Mutating a minibinder against a PadR transcription regulator

A lysine, long, flexible and positively charged, stands out on a helix of the target, in a surface it shares with tyrosines, prolines and an arginine. The target is a PadR N-terminal domain-containing transcription regulator from Lactobacillaceae, and the binder is a helical minibinder of 78 residues.

Target sequence: MRQGISSQMLKGILQGVILMILSKEPEYGYSLSKKMNSYGLEDIPKGTIYPLLTAMQKRGLIEGKNKASAVGPTRKYYFITEDGQAAKKEFINEWYQLQQSINLLVEEEDPDEY

Starting binder sequence: PSREDLEKYADELVEEAKKEGKTIGELFNDGEKKAKNFSAEDATEFFNILADKAEKRLGFSPELAMDWVFFVLSKLLQ

Co-folded model of the target and the binder:
């Protein structure tokens, strides 16, 4: 079964995905992974997610806030910033353009082969 | 470290935690010390292995174990 989207392709897409998820509500690391799974983005390597979140925070696209947990470690919740909302909108526009281009190629394929 | 080394390290920490009655926090703190100089890839793999063993051999909540994975990796992989 083909399941994998390449890690390079995922890196370019994951920032936009994370921004869209966080624009709806704040998330912490585990809940963010569960949200990605609910959209069908399963088995995303955590070694990809953690560095990306750090980079996005350094760029000011998201803000981390530590919250106490009753039984576990402190959780770092991520909140989208105003710059993050702008970057989200840019990603969505770029995605629609990419989607259109790829769909033209896909429509030349025989769907019964897939 | 090889994948076999990561499994062995996780096994040793879990066995020690079982014998000494360690909390999940103590287990993961010991893991953090072990993984101090690991690459991002090795640390991620190691803590996923550790979380699985913590659930299956020590009976810790998988959600709590994964909270600990995210916490220790956020400290190690700045």

Every structure here is computed, and every binding outcome is a prediction from a modelled interface, not a measurement. Each variant is built on the baseline, the best binder so far, and compared with it. The first baseline is the starting design, which has no reliable placement on the target.

1. The prediction for E63R with F70P is affinity-reducing. Neither this variant nor the baseline docks convincingly, so contacts cannot explain the result. Both mutations lie in binder helix 4, which a proline may distort, but their effects are not separated.

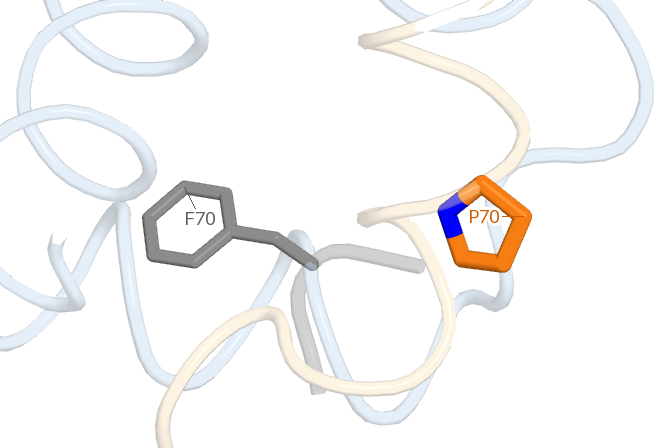
F70P, with the old binder laid onto the new pose, the old side chain gray and the new one orange; target residues, blue in close-ups, are too distant to appear. Dashes in these pictures mark polar contacts in a single prediction; the discussion ignores those that don't recur across predictions.

2. For D5E with T44I, predicted binding improves. The binder now takes a defined position, with Ile44 of helix 3 against target Pro51, while Glu5 in helix 1 makes no lasting contact. Neither mutation can be credited alone, and both enter the baseline.

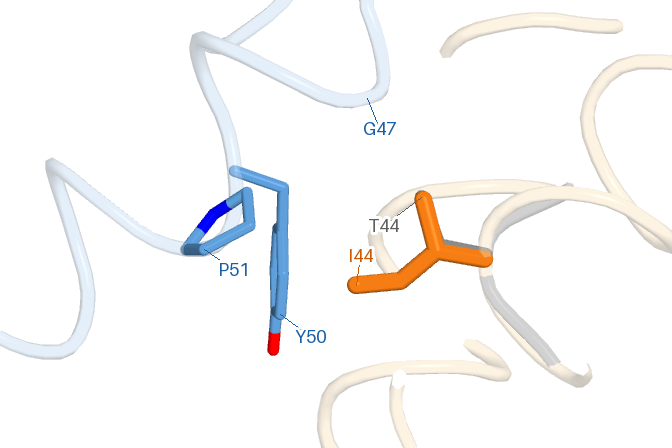
T44I beside target Gly47, Tyr50 and Pro51, with the old binder laid onto the new pose.

3. With L73I, the binder is expected to bind about as tightly. Leucine and isoleucine at this helix 4 position both rest against target Tyr50, suggesting that the ring accepts either hydrophobic shape. The baseline keeps Leu73.

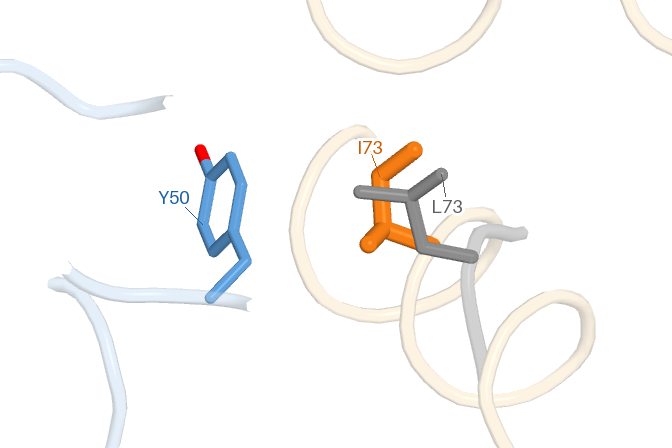
L73I beside target Tyr50.

4. W68Q is predicted to be strongly affinity-reducing. Binder Trp68, in helix 4, lies against target Pro73, and with glutamine the binder has no clear placement. Aromatic rings pair well with proline, and a smaller, polar amide probably cannot replace that surface.

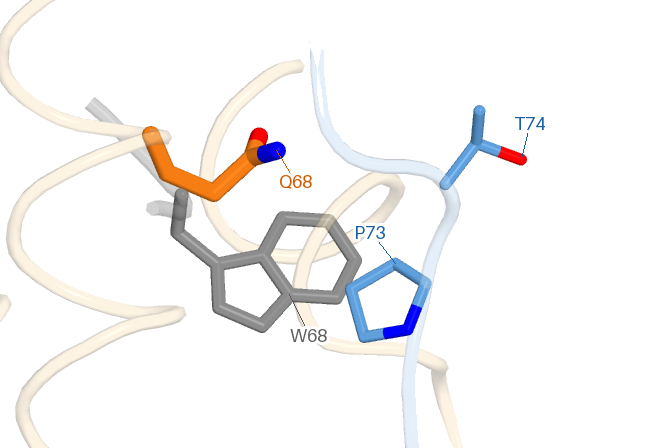
W68Q beside target Pro73 and Thr74.

5. For E63P, modelled binding worsens sharply. Glu63 in binder helix 4 hydrogen-bonds to target Tyr28, leans on target Tyr30 and forms a salt bridge with target Arg75. Proline offers neither polar interaction and may strain the helix, which could explain why no dependable complex emerges.

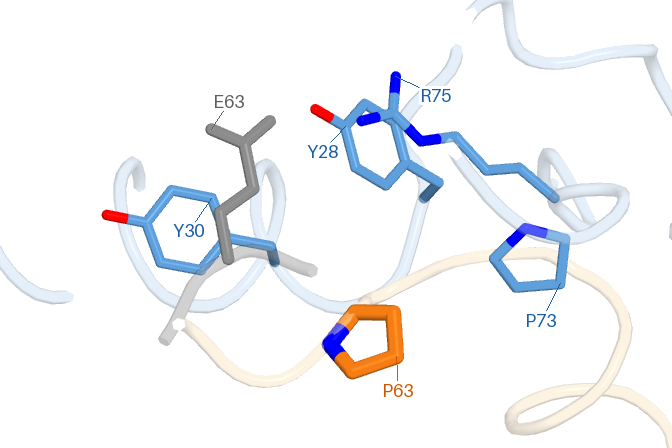
E63P laid onto the earlier pose, near target Tyr28, Tyr30, Pro73 and Arg75.

6. With D67W, the binder is expected to bind far less tightly. Asp67 in helix 4 sits against target Pro73 and Arg75, pairing with the arginine's charge. The variant loses its defined position, plausibly because tryptophan removes that pairing and adds considerable bulk.

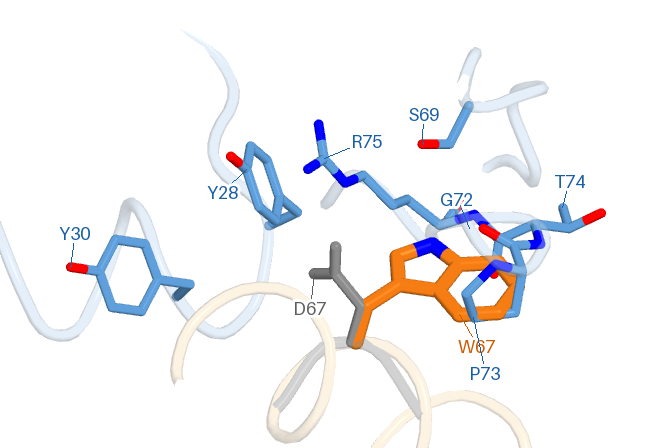
D67W laid onto the earlier pose, with target residues including Tyr28, Pro73 and Arg75.

7. The prediction for N48H with E63Y is strongly affinity-reducing. Binder Asn48, in helix 3, contacts target Lys46 in the baseline, whereas the variant cannot be placed reliably. Losing the salt bridge from binder Glu63 is a likely cause, though the histidine may contribute.

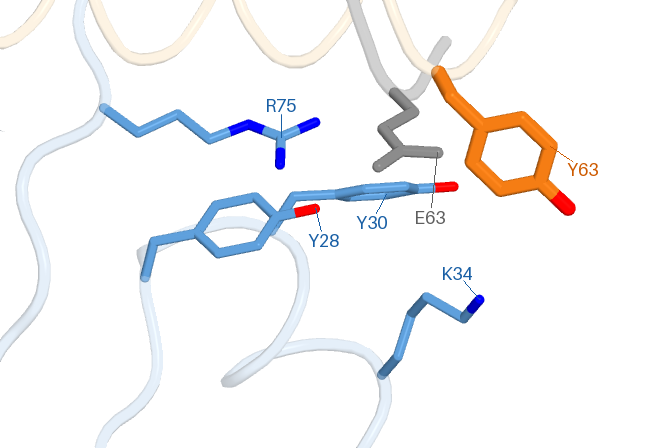
E63Y near target Tyr28, Tyr30, Lys34 and Arg75.

8. For N48D, predicted binding improves greatly. Whereas binder Asn48 rests on target Lys46, Asp48 only grazes target Pro45, Lys46 and Gly47, but binder Glu55 gains a salt bridge to that lysine. Added negative charge, at almost unchanged size, probably helps helix 3 settle beside the positive side chain. N48D joins the baseline.

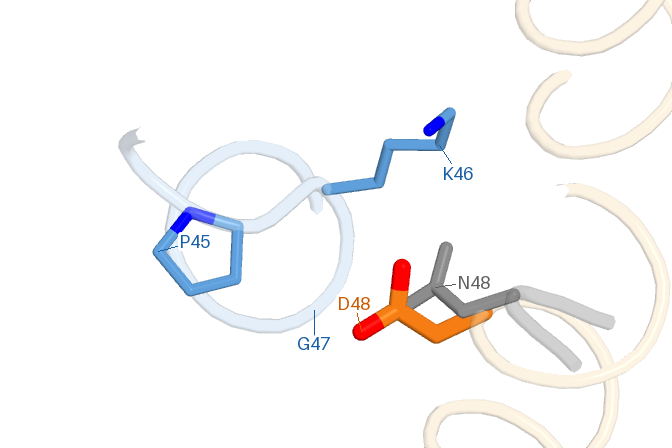
N48D beside target Pro45, Lys46 and Gly47.

9. With P62L, the binder is expected to bind much less tightly. Pro62 in helix 4 only brushes target Tyr30, so direct contact hardly explains why the docking becomes uncertain. Proline's rigid backbone may help shape this end of the helix.

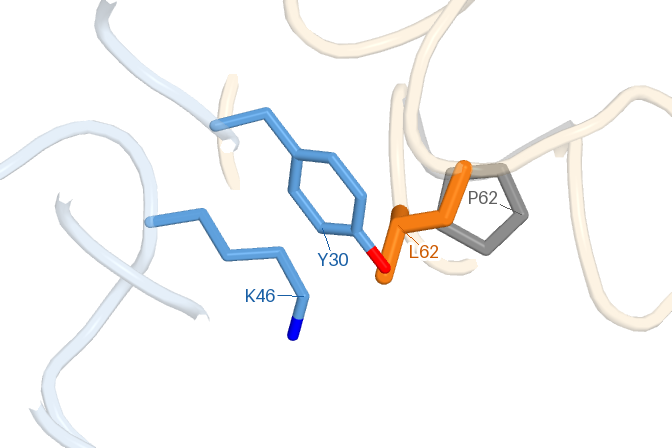
P62L near target Tyr30 and Lys46.

10. E63F with D67I is computed to be strongly affinity-reducing. Both binder acids that pair with target Arg75 become hydrophobic, and no convincing complex remains. The arginine presumably lacks a charged partner, and phenylalanine cannot supply the hydrogen bond to target Tyr28.

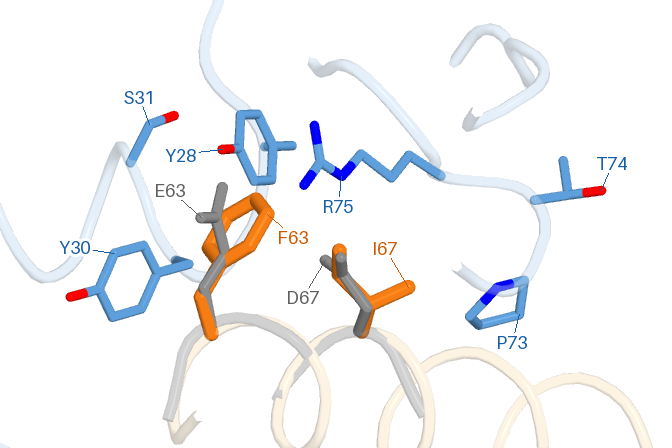
E63F and D67I laid onto the earlier pose, with target residues including Tyr28, Tyr30, Pro73 and Arg75.

11. For P1M with I44T, modelled binding improves. Binder position 1, in a loop, has no stable target contact before or after. Binder Ile44 lies against target Gly47 and Pro51, which the restored threonine touches only lightly. These contacts do not explain the gain, and both mutations pass into the baseline together.

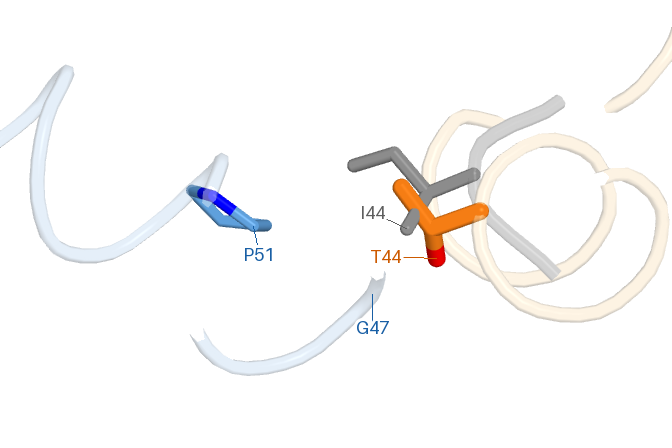
I44T beside target Gly47 and Pro51.

12. With E63Q and M66I, the binder is expected to bind far less tightly. Met66 in helix 4 nestles among target Gly29, Tyr30, Ser33 and Lys46, where a branched isoleucine may fit poorly. Glutamine keeps the shape of binder Glu63 but loses its charge. Either change could account for the loss of a reliable placement.

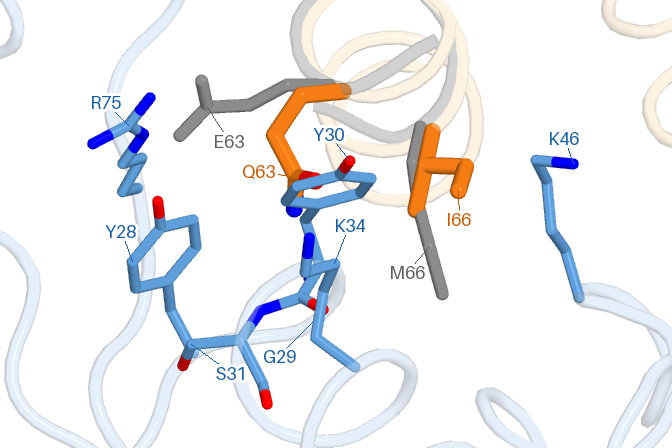
M66I and E63Q laid onto the earlier pose, with target residues including Tyr28, Gly29, Tyr30, Lys46 and Arg75.

13. The prediction for T44Y with P62L is strongly affinity-reducing. Binder Tyr44 makes fuller contact than threonine, covering target Gly47, Tyr50 and Pro51, while binder Leu62 loses proline's light touch on target Tyr30. Elsewhere, binder Ala51 and Glu55 let go of target Lys46, and binder Met66 leaves target Gly29. Local gains can accompany wider losses, but tyrosine need not be the cause, since P62L is unfavorable alone.

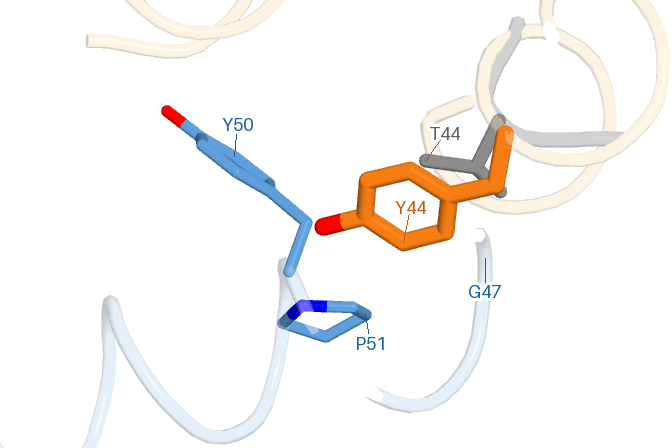
T44Y beside target Gly47, Tyr50 and Pro51.

14. For A51G, predicted binding improves. Ala51 in binder helix 3 presses on target Lys46, which glycine scarcely reaches. However, binder Asp52 gains a salt bridge to that lysine, and binder Thr44 and Asp48 settle onto target Pro51 and Gly47, respectively. Removing a methyl group seems to let the helix sit closer, outweighing glycine's usual cost to helix stability. A51G enters the baseline.

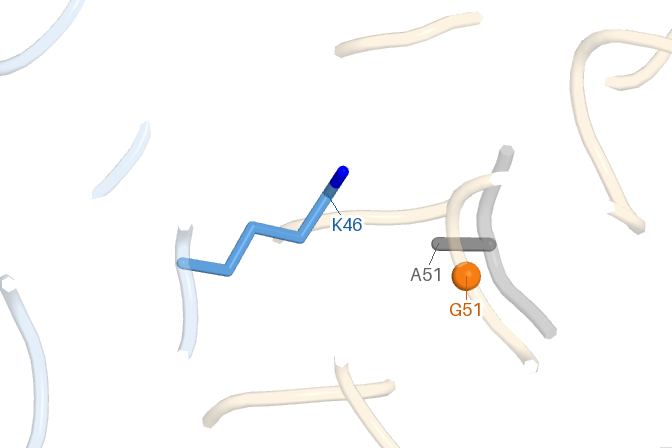
A51G beside target Lys46.

15. With D48Y and W68Q, the binder is expected to bind much less tightly. In the baseline, binder Asp48 hydrogen-bonds to the backbone of target Lys46 and contacts target Gly47, while binder Trp68 covers target Pro73. The variant has no clear docking. Tyrosine may crowd the site, but W68Q is already damaging alone, so the share due to D48Y is unknown.

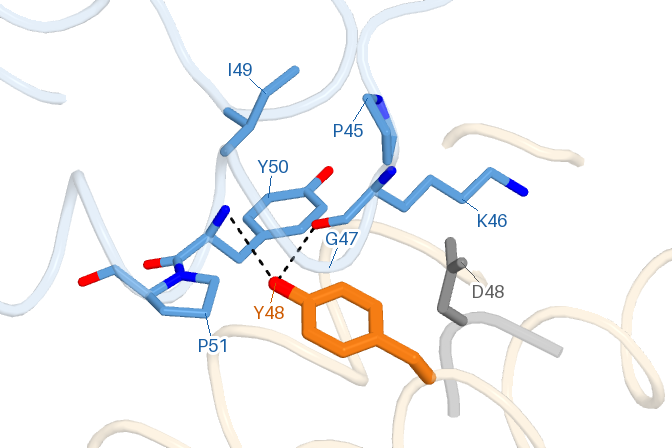
D48Y with target residues including Pro45, Lys46, Gly47 and Tyr50.

16. E63N with F71Y is predicted to be strongly affinity-reducing. Asparagine is shorter than binder Glu63 and has no charge to offer target Arg75. Phe71 in binder helix 4 rests on target Pro73 and Thr74, where an added hydroxyl may or may not fit. The placement becomes unreliable, with neither mutation isolated.

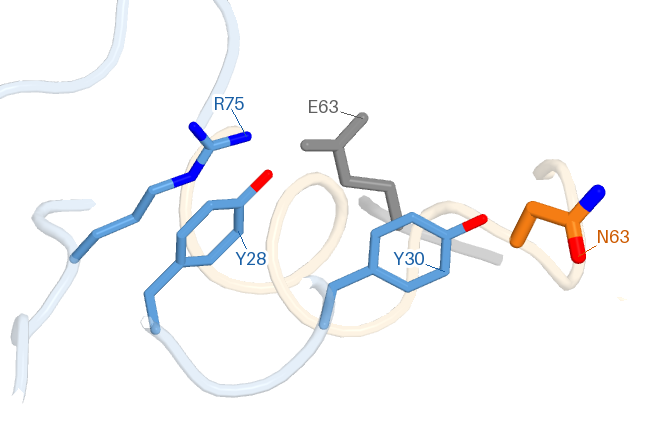
E63N laid onto the earlier pose, near target Tyr28, Tyr30 and Arg75.

17. For D67G, computed binding worsens greatly. Glycine removes the side chain that touches target Pro73 and bridges to target Arg75, leaving no well-defined complex. Since both a very large and a very small replacement fare badly, the lost acid is the likely common cause, although glycine may also loosen the helix.

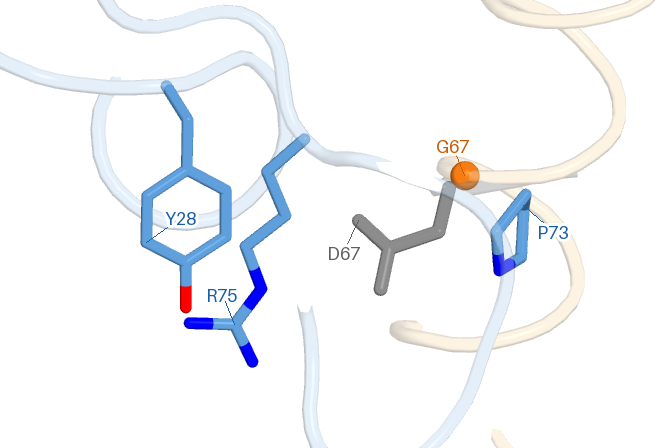
D67G near target Tyr28, Pro73 and Arg75.

18. With T44L and P62I, the binder is expected to bind far less tightly. Binder Thr44 sits on target Gly47 and Pro51, and binder Pro62 skims target Tyr30, but the variant finds no dependable position. The result agrees with a structural role for the proline, without excluding an effect of leucine.

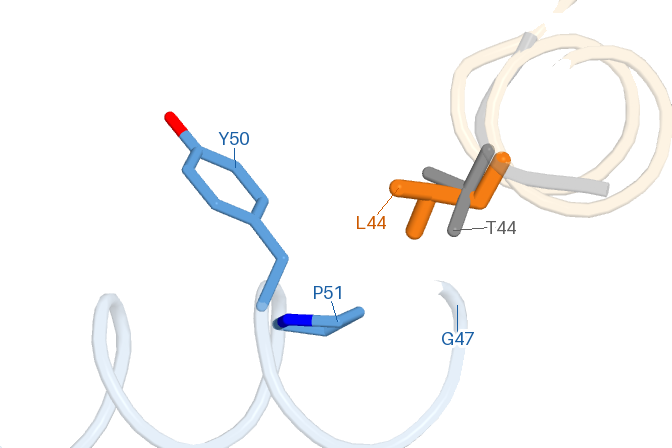
T44L laid onto the earlier pose, near target Gly47, Tyr50 and Pro51.

The best design overall is variant 14, which has a confidently modelled interface and is predicted to bind far better than the start. It carries P1M, D5E, N48D and A51G, with position 44 back at its original threonine.

Final binder sequence: MSREELEKYADELVEEAKKEGKTIGELFNDGEKKAKNFSAEDATEFFDILGDKAEKRLGFSPELAMDWVFFVLSKLLQ

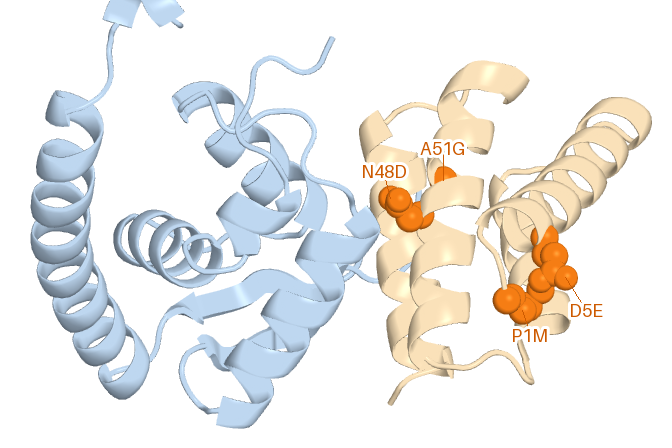
The final complex, with the target pale blue, the binder pale orange and the side chains that differ from the start as orange spheres.

The predictions favor a binder that meets the target's Lys46 and Arg75 with acids. On binder helix 3, Asp52 and Glu55 pair with the lysine's charge and Asp48 hydrogen-bonds to its backbone. Glycine at 51 appears to make room, and threonine at 44 suffices against target Gly47 and Pro51. On binder helix 4, Glu63 and Asp67 hold the arginine, with Glu63 also hydrogen-bonding to target Tyr28.

Around these charges, the models favor hydrophobic surface. Binder Trp68 and Phe71 set aromatic rings against target Pro73, binder Met66 fits beside target Tyr30, and either leucine or isoleucine at binder position 73 covers target Tyr50. Binder Val69 contacts target Lys46, binder Phe70 lies among target Gly29, Ile49, Tyr50 and Leu53, and the backbone of binder Ser74 hydrogen-bonds to target Tyr50, although no variant tests these three individually. The changes to avoid, by these predictions, are removing the acids at binder positions 63 and 67, trading Trp68 for a smaller polar residue, and replacing Pro62, however little it touches the target.